# Reshaping an antibody Fv against a VapC45 PIN-like domain

The target is a VapC45 PIN-like domain-containing protein from Hyphomicrobiales.

Target sequence: MKLLVDHNLSPAIARALQPLYPDHTFQALKDRFPPDTSDVDWMTELDRESGWAVLTKDLRIQSRPHERLALDRSKIVFFFLEGAWRKYSVPEAAARLIRLVPLMAKTVDIADRGRFALPINAGSKLRPHRD

Starting Fv, with VH and VL each numbered sequentially: VH: QVQLTESGPGLVAPSQSLSITCTVSGFSLTEYSIHWVRQPPGKGLEWLVVIFGAGSTHYNSALKSRLSISKDNSKSQVFLKMNSLQTDDTAMYYCARDMTLDYWGQGTTLTVSS VL: DIELTQSPATLSVTPGDSVSLSCRASQSVGQLLHWYQQKSHESPRLLIKYASTLESGIPSRFSGSGSGTDFTLSINSVETEDFGMYFCQQSRTQPLTFGGGTKLEIK

The predicted pose of the binder on its target:
């Protein structure tokens, strides 16, 4: 799995996960694309590479009707950190994500695209992300 | 068929500005990024700048103060400007498509000489 | 900036030989490394993208391997049209950077 950590999350998450899962790639968005890169632009670049998933708290493009079409057409799997995730410290979020990497990787192997709410616990099922 | 073609002034005096154009065909500038890359005679390649489909731009920080990129999607043209030219700016200038640089133009030579 | 160091600088071979060209990154680029061929007086041509993916229309005698910091371009049974310059490029971190190149020449 290739997982991009959106700039609304700490890049330390990608750096903490990488040593524990050498067969996967974890990258902070801001290390690859400067902060002023539009959501449409970095998603368009990722979509051409295939096999990328994105970890994010939210996407601004979801509320922009003309840009939403690019999101809906992309072959990217999105994992959203909703609810209680938004209150966790970076270390606590990283610790929980370590256990969820297998679930994310399995989802990327099966689905070409989709938007999912990531569960708190590794034993739980993914849910569709609600706009 | 994907094509990129650079056009520029050829010879420019020191302290002047470069303006070169990349004209593309076979794809939309709204869907693909365009990069500028230069190659001094007998030397390696140096990445200069990118403009993405929706208009985001990123510059090589070593040259950022002197570079400007823009485009006209309807004319399928990308424009590079470089200010304060010096003799070590003498190079072949290429435009290329995508982060993988999958298609390149033939290049345009810039010579900076008094 | 991520520096890419290519070795050897020059590689002299006879057609039919198999060769390997090295590219080393100063820090990890994951698999975001690409290989190009440039013949005399020509533009670069993409050979391999994402370390190991052969570009459409490139002969299967070309292959790429590696990840992180150490990458290899391999040519199985060099042909006369393969002589020229070979560059690596990383796209993990801006600015995009190129290696200094390896010249493949006839022995």
């Amino acid at each position: 799995m290739k997982l991009l950590v959106d700039h609304n999350l700490s890049p330390a998450i990608a750096r903490a996960l990488q040593p524990l899962y050498p067969d996967h790639t974890f990258q902070a968005l801001k290390d690859r694309f400067p902060p002023d890169t539009s959501d449409v632009d970095w998603m368009t670049e990722l979509d051409r590479e295939s096999g990328w998933a994105v970890l994010t708290k939210d996407l601004r493009i979801q509320s922009r009707p003309h840009e939403r079409l690019a999101l809906d057409r992309s072959k990217i799997v999105f994992f959203f950190l909703e609810g209680a995730w938004r209150k966790y410290s970076v270390p606590e979020a990283a610790a929980r994500l370590i256990r969820l990497v297998p679930l994310m990787a399995k989802t990327v192997d099966i689905a070409d695209r989709g938007r999912f709410a990531l569960p708190i616990n590794a034993g739980s099922k993914l849910r569709p992300h609600r706009d | 068929q994907v094509q990129l073609t650079e056009s520029g002034p050829g010879l420019v005096a020191p302290s002047q500005s470069l303006s070169i154009t990349c004209t593309v065909s076979g794809f939309s500038l709204t869907e693909y990024s365009i990069h500028w890359v230069r190659q001094p005679p007998g030397k390696g390649l140096e990445w200069l700048v990118v403009i993405f489909g929706a208009g985001s731009t990123h510059y090589n920080s070593a040259l950022k103060s002197r570079l400007s990129i823009s485009k006209d999607n309807s004319k399928s043209q990308v424009f590079l400007k470089m200010n304060s030219l010096q003799t070590d700016d003498t190079a072949m200038y290429y435009c290329a498509r995508d982060m993988t640089l999958d298609y390149w133009g033939q290049g345009t030579t810039l010579t900076v000489s008094s | 900036d991520i520096e890419l160091t290519q070795s050897p600088a020059t590689l002299s071979v006879t057609p039919g030989d198999s060769v390997s060209l090295s590219c080393r990154a100063s820090q990890s680029v994951g698999q975001l490394l690409h290989w190009y061929q440039q013949k005399s007086h020509e533009s670069p041509r993409l050979l391999i993208k994402y370390a190991s993916t052969l570009e459409s229309g490139i002969p299967s005698r070309f292959s790429g391997s590696g990840s992180g910091t150490d990458f290899t371009l391999s040519i199985n049974s060099v042909e006369t049209e393969d002589f020229g310059m070979y560059f690596c490029q990383q796209s993990r971190t801006q600015p995009l950077t190129f290696g200094g190149g390896t010249k493949l020449e006839i022995k």

Every structure and binding effect here is a computational prediction, not an experimental measurement.

## Threonine in place of VL Ser91

We begin in CDR-L3 with threonine in place of VL Ser91, and predicted affinity stays about level with the starting design, our baseline. Serine only grazes the target's Arg32, whereas threonine's backbone hydrogen-bonds to the target's Gln27. VL Gln31 and Leu32 gain contacts with the target's Thr25, but VH Ala54 and VL Arg92 lose packing. The changes seem to cancel, so we keep serine.

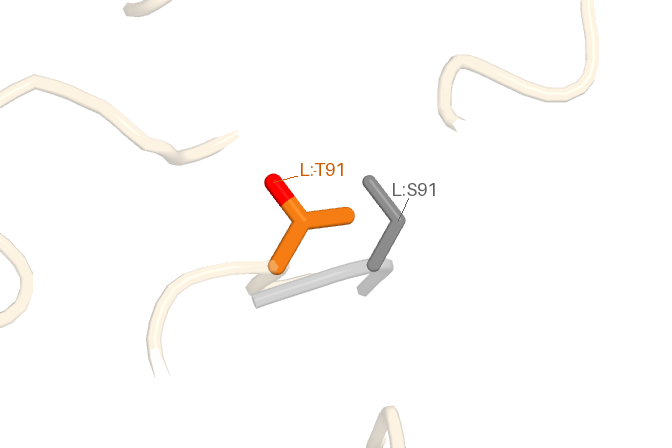
Threonine in place of VL Ser91, with the old side chain gray and the new one orange; target residues, blue in these close-ups, are too distant to appear here. Only one of the repeated predictions is pictured each time, with dashes for its possible hydrogen bonds; the description keeps to bonds found in a majority of the models.

## Lysine in place of VH Phe52

With lysine in place of VH Phe52, in CDR-H2, we class the predicted affinity as severely compromised. Phenylalanine rests against the target's Phe33, Asp41 and Glu45. Two nearby acids might seem to invite a lysine, yet the variant yields no reliable bound structure. The likely lesson is that this spot needs the ring's broad, nonpolar face. Phenylalanine stays.

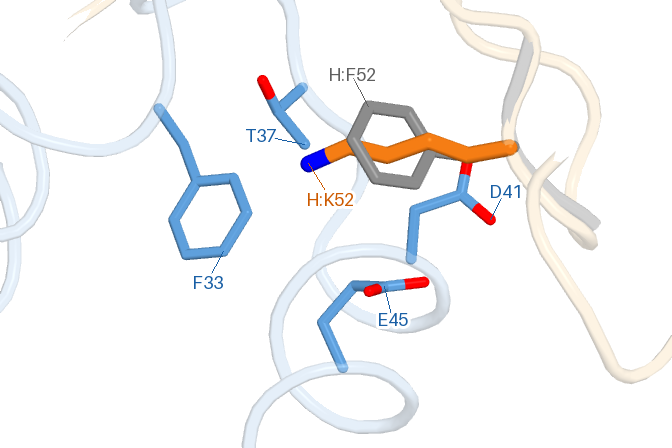
Lysine in place of VH Phe52, overlaid on the earlier pose, with the target's Phe33, Thr37, Asp41 and Glu45.

## Asparagine in place of VH Gly55

Note next asparagine in place of VH Gly55, which weakens predicted affinity. Either residue merely brushes the target's Asp41, and neighboring VH Ala54 loses its packing on the target's Val40. That contact also vanished harmlessly in our first variant, so it explains little. Perhaps this loop prefers glycine's backbone freedom. We leave the baseline alone.

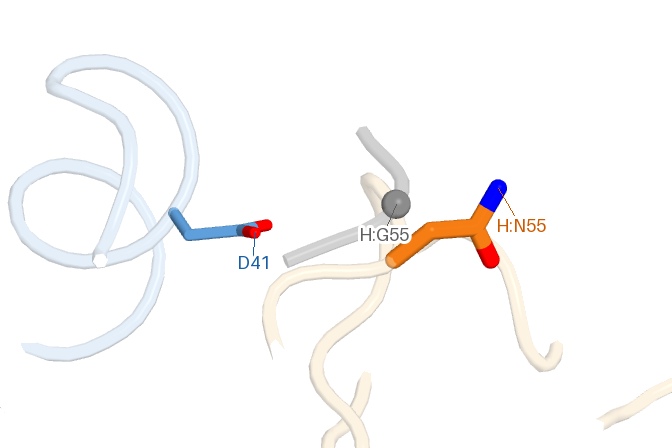
Asparagine in place of VH Gly55, beside the target's Asp41.

## Serine in place of VH Ala54

Against this target, serine in place of VH Ala54 makes for a worse predicted binder. Alanine packs on the target's Val40 and hydrogen-bonds through its backbone to Asp41. Serine keeps that bond and adds another to Asp41, but gives up Val40.

Now look at the neighbors. VH Gly53 loses its own bond to the target's Asp41, and VH Ser56 loses packing on Thr37 and a bond to the Ser38 backbone. The new hydrogen bond, along with added VL Leu32 packing on the target's Gln27, apparently cannot repay that disturbance. We keep alanine.

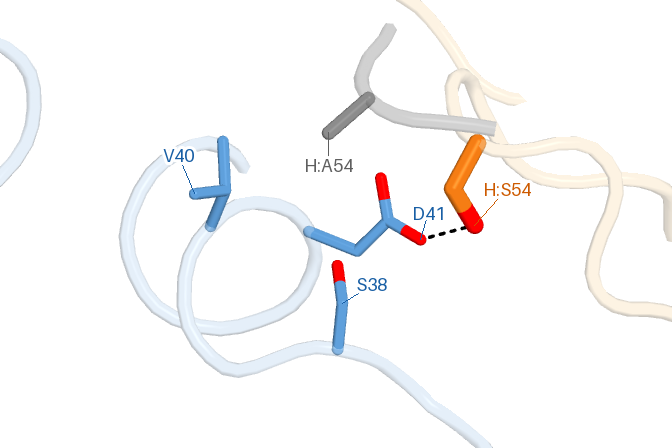
Serine in place of VH Ala54, with the target's Ser38, Val40 and Asp41.

## Histidine in place of VH Thr57

Put histidine in place of VH Thr57, and the binder is predicted to be roughly on par with the baseline. Threonine skims the target's Asp36, and histidine skims Pro34 instead. Elsewhere, VL Gln31 and Leu32 gain contacts around the target's Thr25, while VH Ala54 again leaves Val40. Position 57 looks peripheral, and we do not adopt the swap.

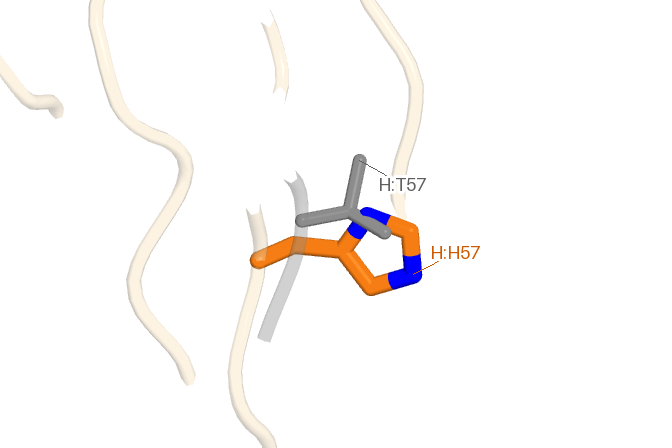
Histidine in place of VH Thr57, with no target residue near enough to draw.

## Phenylalanine in place of VH Ala54

With phenylalanine in place of VH Ala54, the baseline's predicted affinity is essentially retained. The ring packs on the target's Val40, as alanine's methyl does, and the backbone bond to Asp41 survives. There seems to be room for bulk here but little reward, so alanine remains.

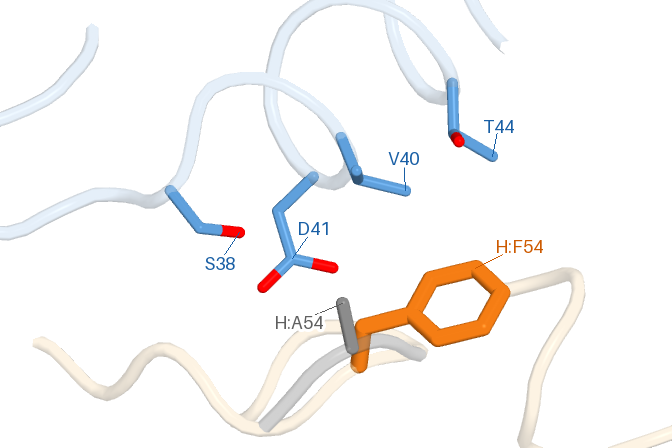
Phenylalanine in place of VH Ala54, with the target's Ser38, Val40, Asp41 and Thr44.

## Glutamine in place of VL Leu32

Moving to CDR-L1, glutamine in place of VL Leu32 falls in the improved class for predicted affinity. Leucine packs on the target's Arg32, whereas glutamine makes only glancing contact with Gln27, Arg32, Glu49 and Trp52. An amide is plausible in such largely polar surroundings, but these contacts do not explain the gain. This variant becomes the baseline.

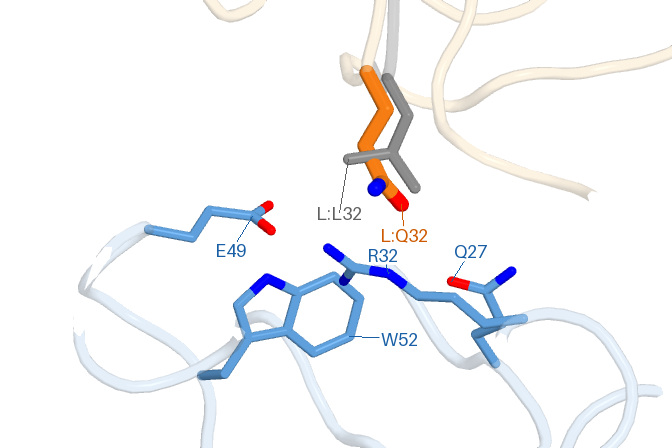
Glutamine in place of VL Leu32, among the target's Gln27, Arg32, Glu49 and Trp52.

## VH Lys99 with VL Ser32, Thr91 and Trp94

Here we have lysine in place of VH Met99, serine in place of VL Gln32, threonine in place of VL Ser91 and tryptophan in place of VL Gln94. Together they sharply weaken predicted affinity.

The original residues all touch the target lightly: VH Met99 at Glu45, and the VL residues around Arg32. After the swaps, the model cannot place the Fv with confidence. New charge or bulk may be responsible, but we cannot single out a swap, and none is kept.

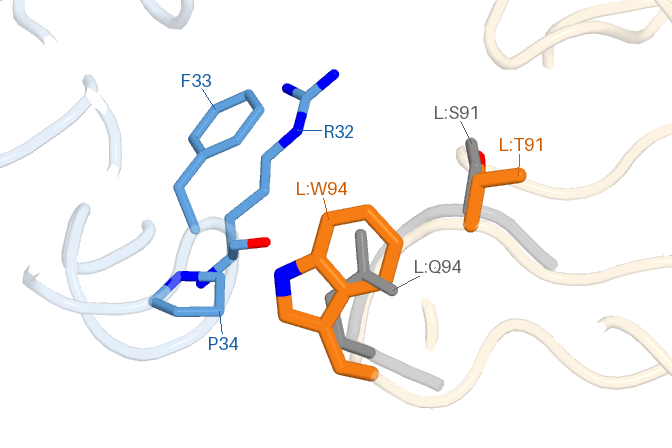
Tryptophan in place of VL Gln94 and threonine in place of VL Ser91, overlaid on the earlier pose, with the target's Arg32, Phe33 and Pro34.

## VH Asn54 and Glu99 with VL Asn94

Asparagine in place of VH Ala54, glutamate in place of VH Met99 and asparagine in place of VL Gln94 make for a far worse predicted binder. Again, no dependable complex emerges. Asparagine replaces the methyl that met the target's Val40, and glutamate could bring a like charge near the target's Glu45. This variant and the previous one both charge VH 99 and alter VL 94, so the cause stays ambiguous. The baseline stands.

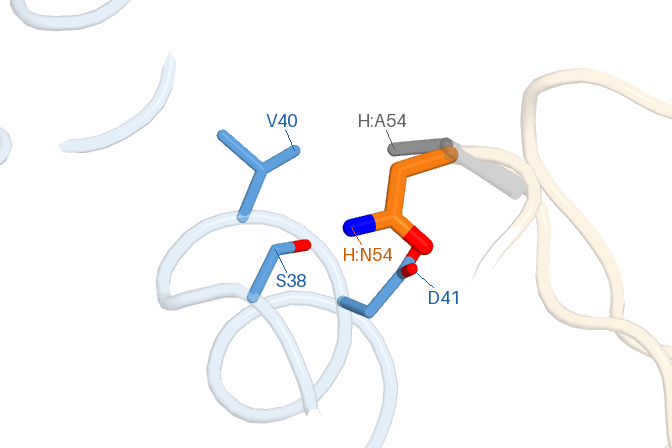
Asparagine in place of VH Ala54, overlaid on the earlier pose, with the target's Ser38, Val40 and Asp41.

## Lysine in place of VH Ala54

With lysine in place of VH Ala54, the binder is likely poorer than the baseline, according to the prediction. Lysine preserves the Val40 packing and the backbone bond to the target's Asp41, and it now packs on Asp41 too. However, no salt bridge forms, and VH Ser56 loses its packing on that aspartate. Lysine may simply displace a neighbor's contact, and we set this variant aside.

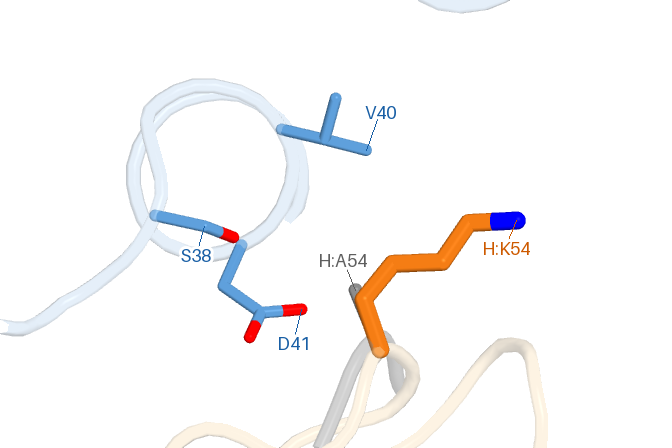
Lysine in place of VH Ala54, with the target's Ser38, Val40 and Asp41.

## VH Lys54 and Gln99 with VL Tyr92 and Ser93

Now take lysine in place of VH Ala54, glutamine in place of VH Met99, tyrosine in place of VL Arg92 and serine in place of VL Thr93. Predicted affinity improves over the baseline.

VL Tyr92 keeps arginine's hydrogen bonds to the target's Phe26 backbone and Gln27, and spreads its packing from Gln27 across Gln18, Thr25 and Phe26. A flat ring suits a strand surface like this. VH Gln99 hydrogen-bonds to the target's Arg32, where methionine only brushed Glu45. VL Ser93 remains marginal.

VH Lys54 packs on the target's Ser38 and Asp41 instead of Val40, and VH Phe52 and Ser56 shift toward Pro34. Since lysine alone was predicted to hurt, the other swaps probably supply the gain or change its setting. We carry the whole set forward.

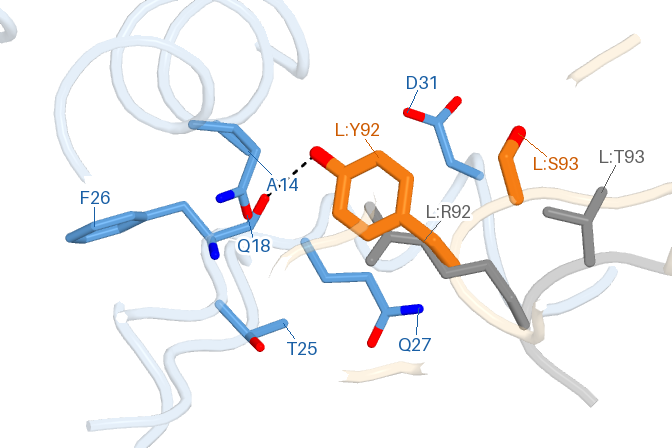
Tyrosine in place of VL Arg92 and serine in place of VL Thr93, with the target's Ala14, Gln18, Thr25, Phe26, Gln27 and Asp31.

## VH Ser32 and Ala33 with VL Trp50 and Asp93

With serine in place of VH Tyr32, alanine in place of VH Ser33, tryptophan in place of VL Tyr50 and aspartate in place of VL Ser93, predicted affinity is badly compromised.

In the baseline, VH Tyr32 lies against the target's Arg48, VH Ser33 hydrogen-bonds to Glu45, and VL Tyr50 packs on Glu49. The variant removes the first ring and the serine hydroxyl, enlarges the second ring, and puts an acid near the target's Asp31. Any of these could explain why no trustworthy binding geometry appears. We keep none.

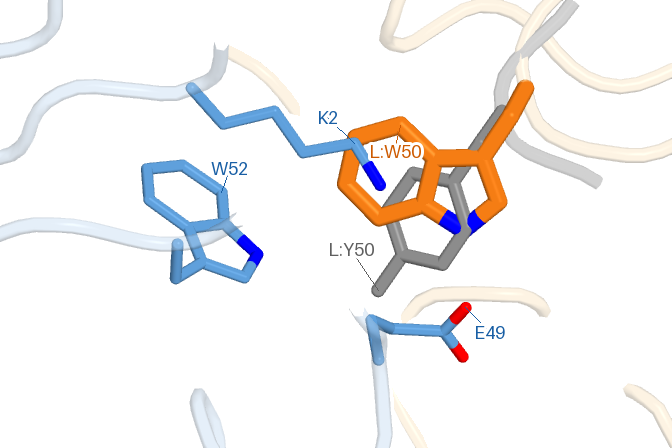
Tryptophan in place of VL Tyr50, with the target's Lys2, Glu49 and Trp52.

## VH Phe32 and Glu98 with VL Arg31 and Phe91

Consider phenylalanine in place of VH Tyr32, glutamate in place of VH Asp98, arginine in place of VL Gln31 and phenylalanine in place of VL Ser91. This set weakens predicted affinity.

The VH swaps preserve the packing and salt bridge on the target's Arg48, as well as the like-charge encounter with Glu45. VL Phe91 keeps its backbone bond to the target's Gln27 and adds packing on Arg32. The visible loss is at VL 31, where arginine holds the target's Thr25 but gives up glutamine's packing on Lys2 and bond to the Asp23 backbone. Repulsion from Lys2 is plausible, though not tested alone. The baseline is unchanged.

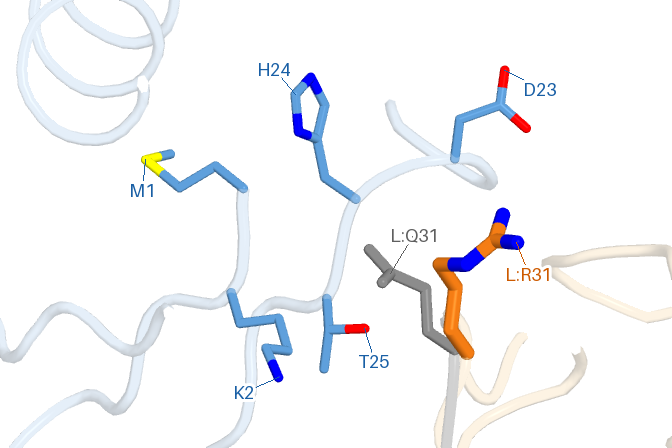
Arginine in place of VL Gln31, with the target's Met1, Lys2, Asp23, His24 and Thr25.

## VH Ala56 and Tyr58 with VL Leu32

Alanine in place of VH Ser56, tyrosine in place of VH His58 and leucine in place of VL Gln32 make for a better predicted binder.

Histidine hardly reaches the target's Pro34, while tyrosine packs on both Phe33 and Pro34, good partners for an aromatic ring. VH Ala56 settles against the target's Asp36 and Thr37, where serine met Pro34 and Asp36. VL Leu32 keeps glutamine's Thr25 packing and adds the target's Trp52, and VL Gln31 gains another bond to Thr25.

Notice that this undoes our earlier glutamine swap. Either the preference depends on the surroundings, or the VH swaps outweigh a cost. We adopt them together.

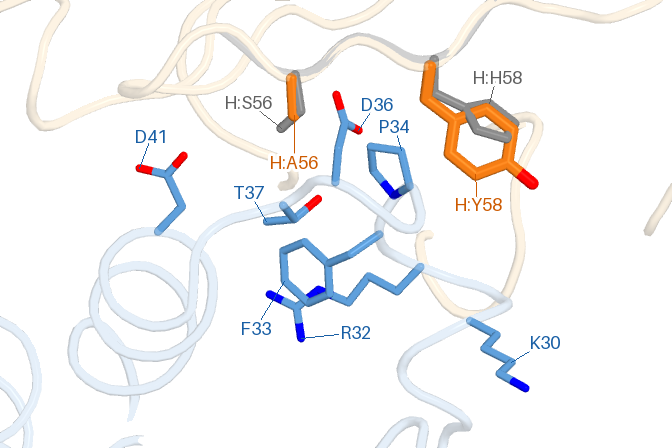
Alanine in place of VH Ser56 and tyrosine in place of VH His58, with target residues including Phe33, Pro34, Asp36 and Thr37.

## What this target wants from a binder

That last variant is our best, predicted to bind far better than the start, with a confidently modelled interface. It carries VH Lys54, Ala56, Tyr58 and Gln99, and VL Tyr92 and Ser93.

Final Fv: VH: QVQLTESGPGLVAPSQSLSITCTVSGFSLTEYSIHWVRQPPGKGLEWLVVIFGKGATYYNSALKSRLSISKDNSKSQVFLKMNSLQTDDTAMYYCARDQTLDYWGQGTTLTVSS VL: DIELTQSPATLSVTPGDSVSLSCRASQSVGQLLHWYQQKSHESPRLLIKYASTLESGIPSRFSGSGSGTDFTLSINSVETEDFGMYFCQQSYSQPLTFGGGTKLEIK

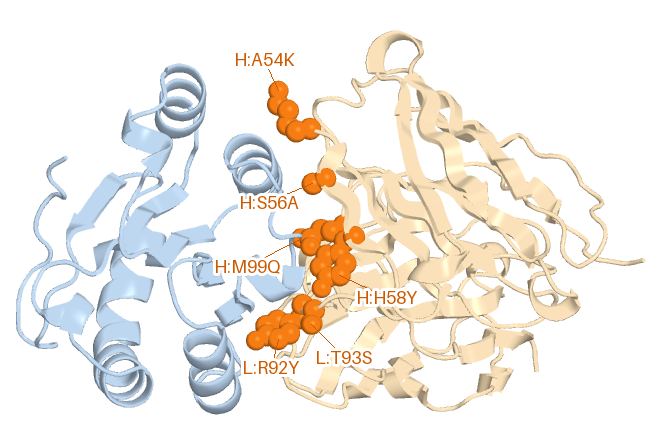
The final complex, with the target pale blue, the binder pale orange and side chains that differ from the start as orange spheres.

The predictions favor aromatic rings at VH 52 and 58 over the target's Phe33 and Pro34. Along the target's helix, they favor a backbone bond from VH 54 to Asp41, a small hydroxyl at VH 33 for Glu45, and a ring at VH 32 with an acid at VH 98 for Arg48.

At the target's Thr25 to Gln27 strand, the favored design uses tyrosine at VL 92, glutamine at VL 31 and backbone hydrogen bonds. Neutral amides at VH 99 and VL 94 engage the target's Arg32, while VL Tyr50 covers Glu49. Much of this evidence comes from combined swaps, so individual contributions remain uncertain.

The predictions argue against lysine at VH 52, asparagine at VH 55 and serine at VH 54, and more tentatively against charge at VH 99 or stripping CDR-H1 of its ring and hydroxyl. Above all, a nearby acid is not reason enough to add a lysine: neither lone lysine swap is predicted to help.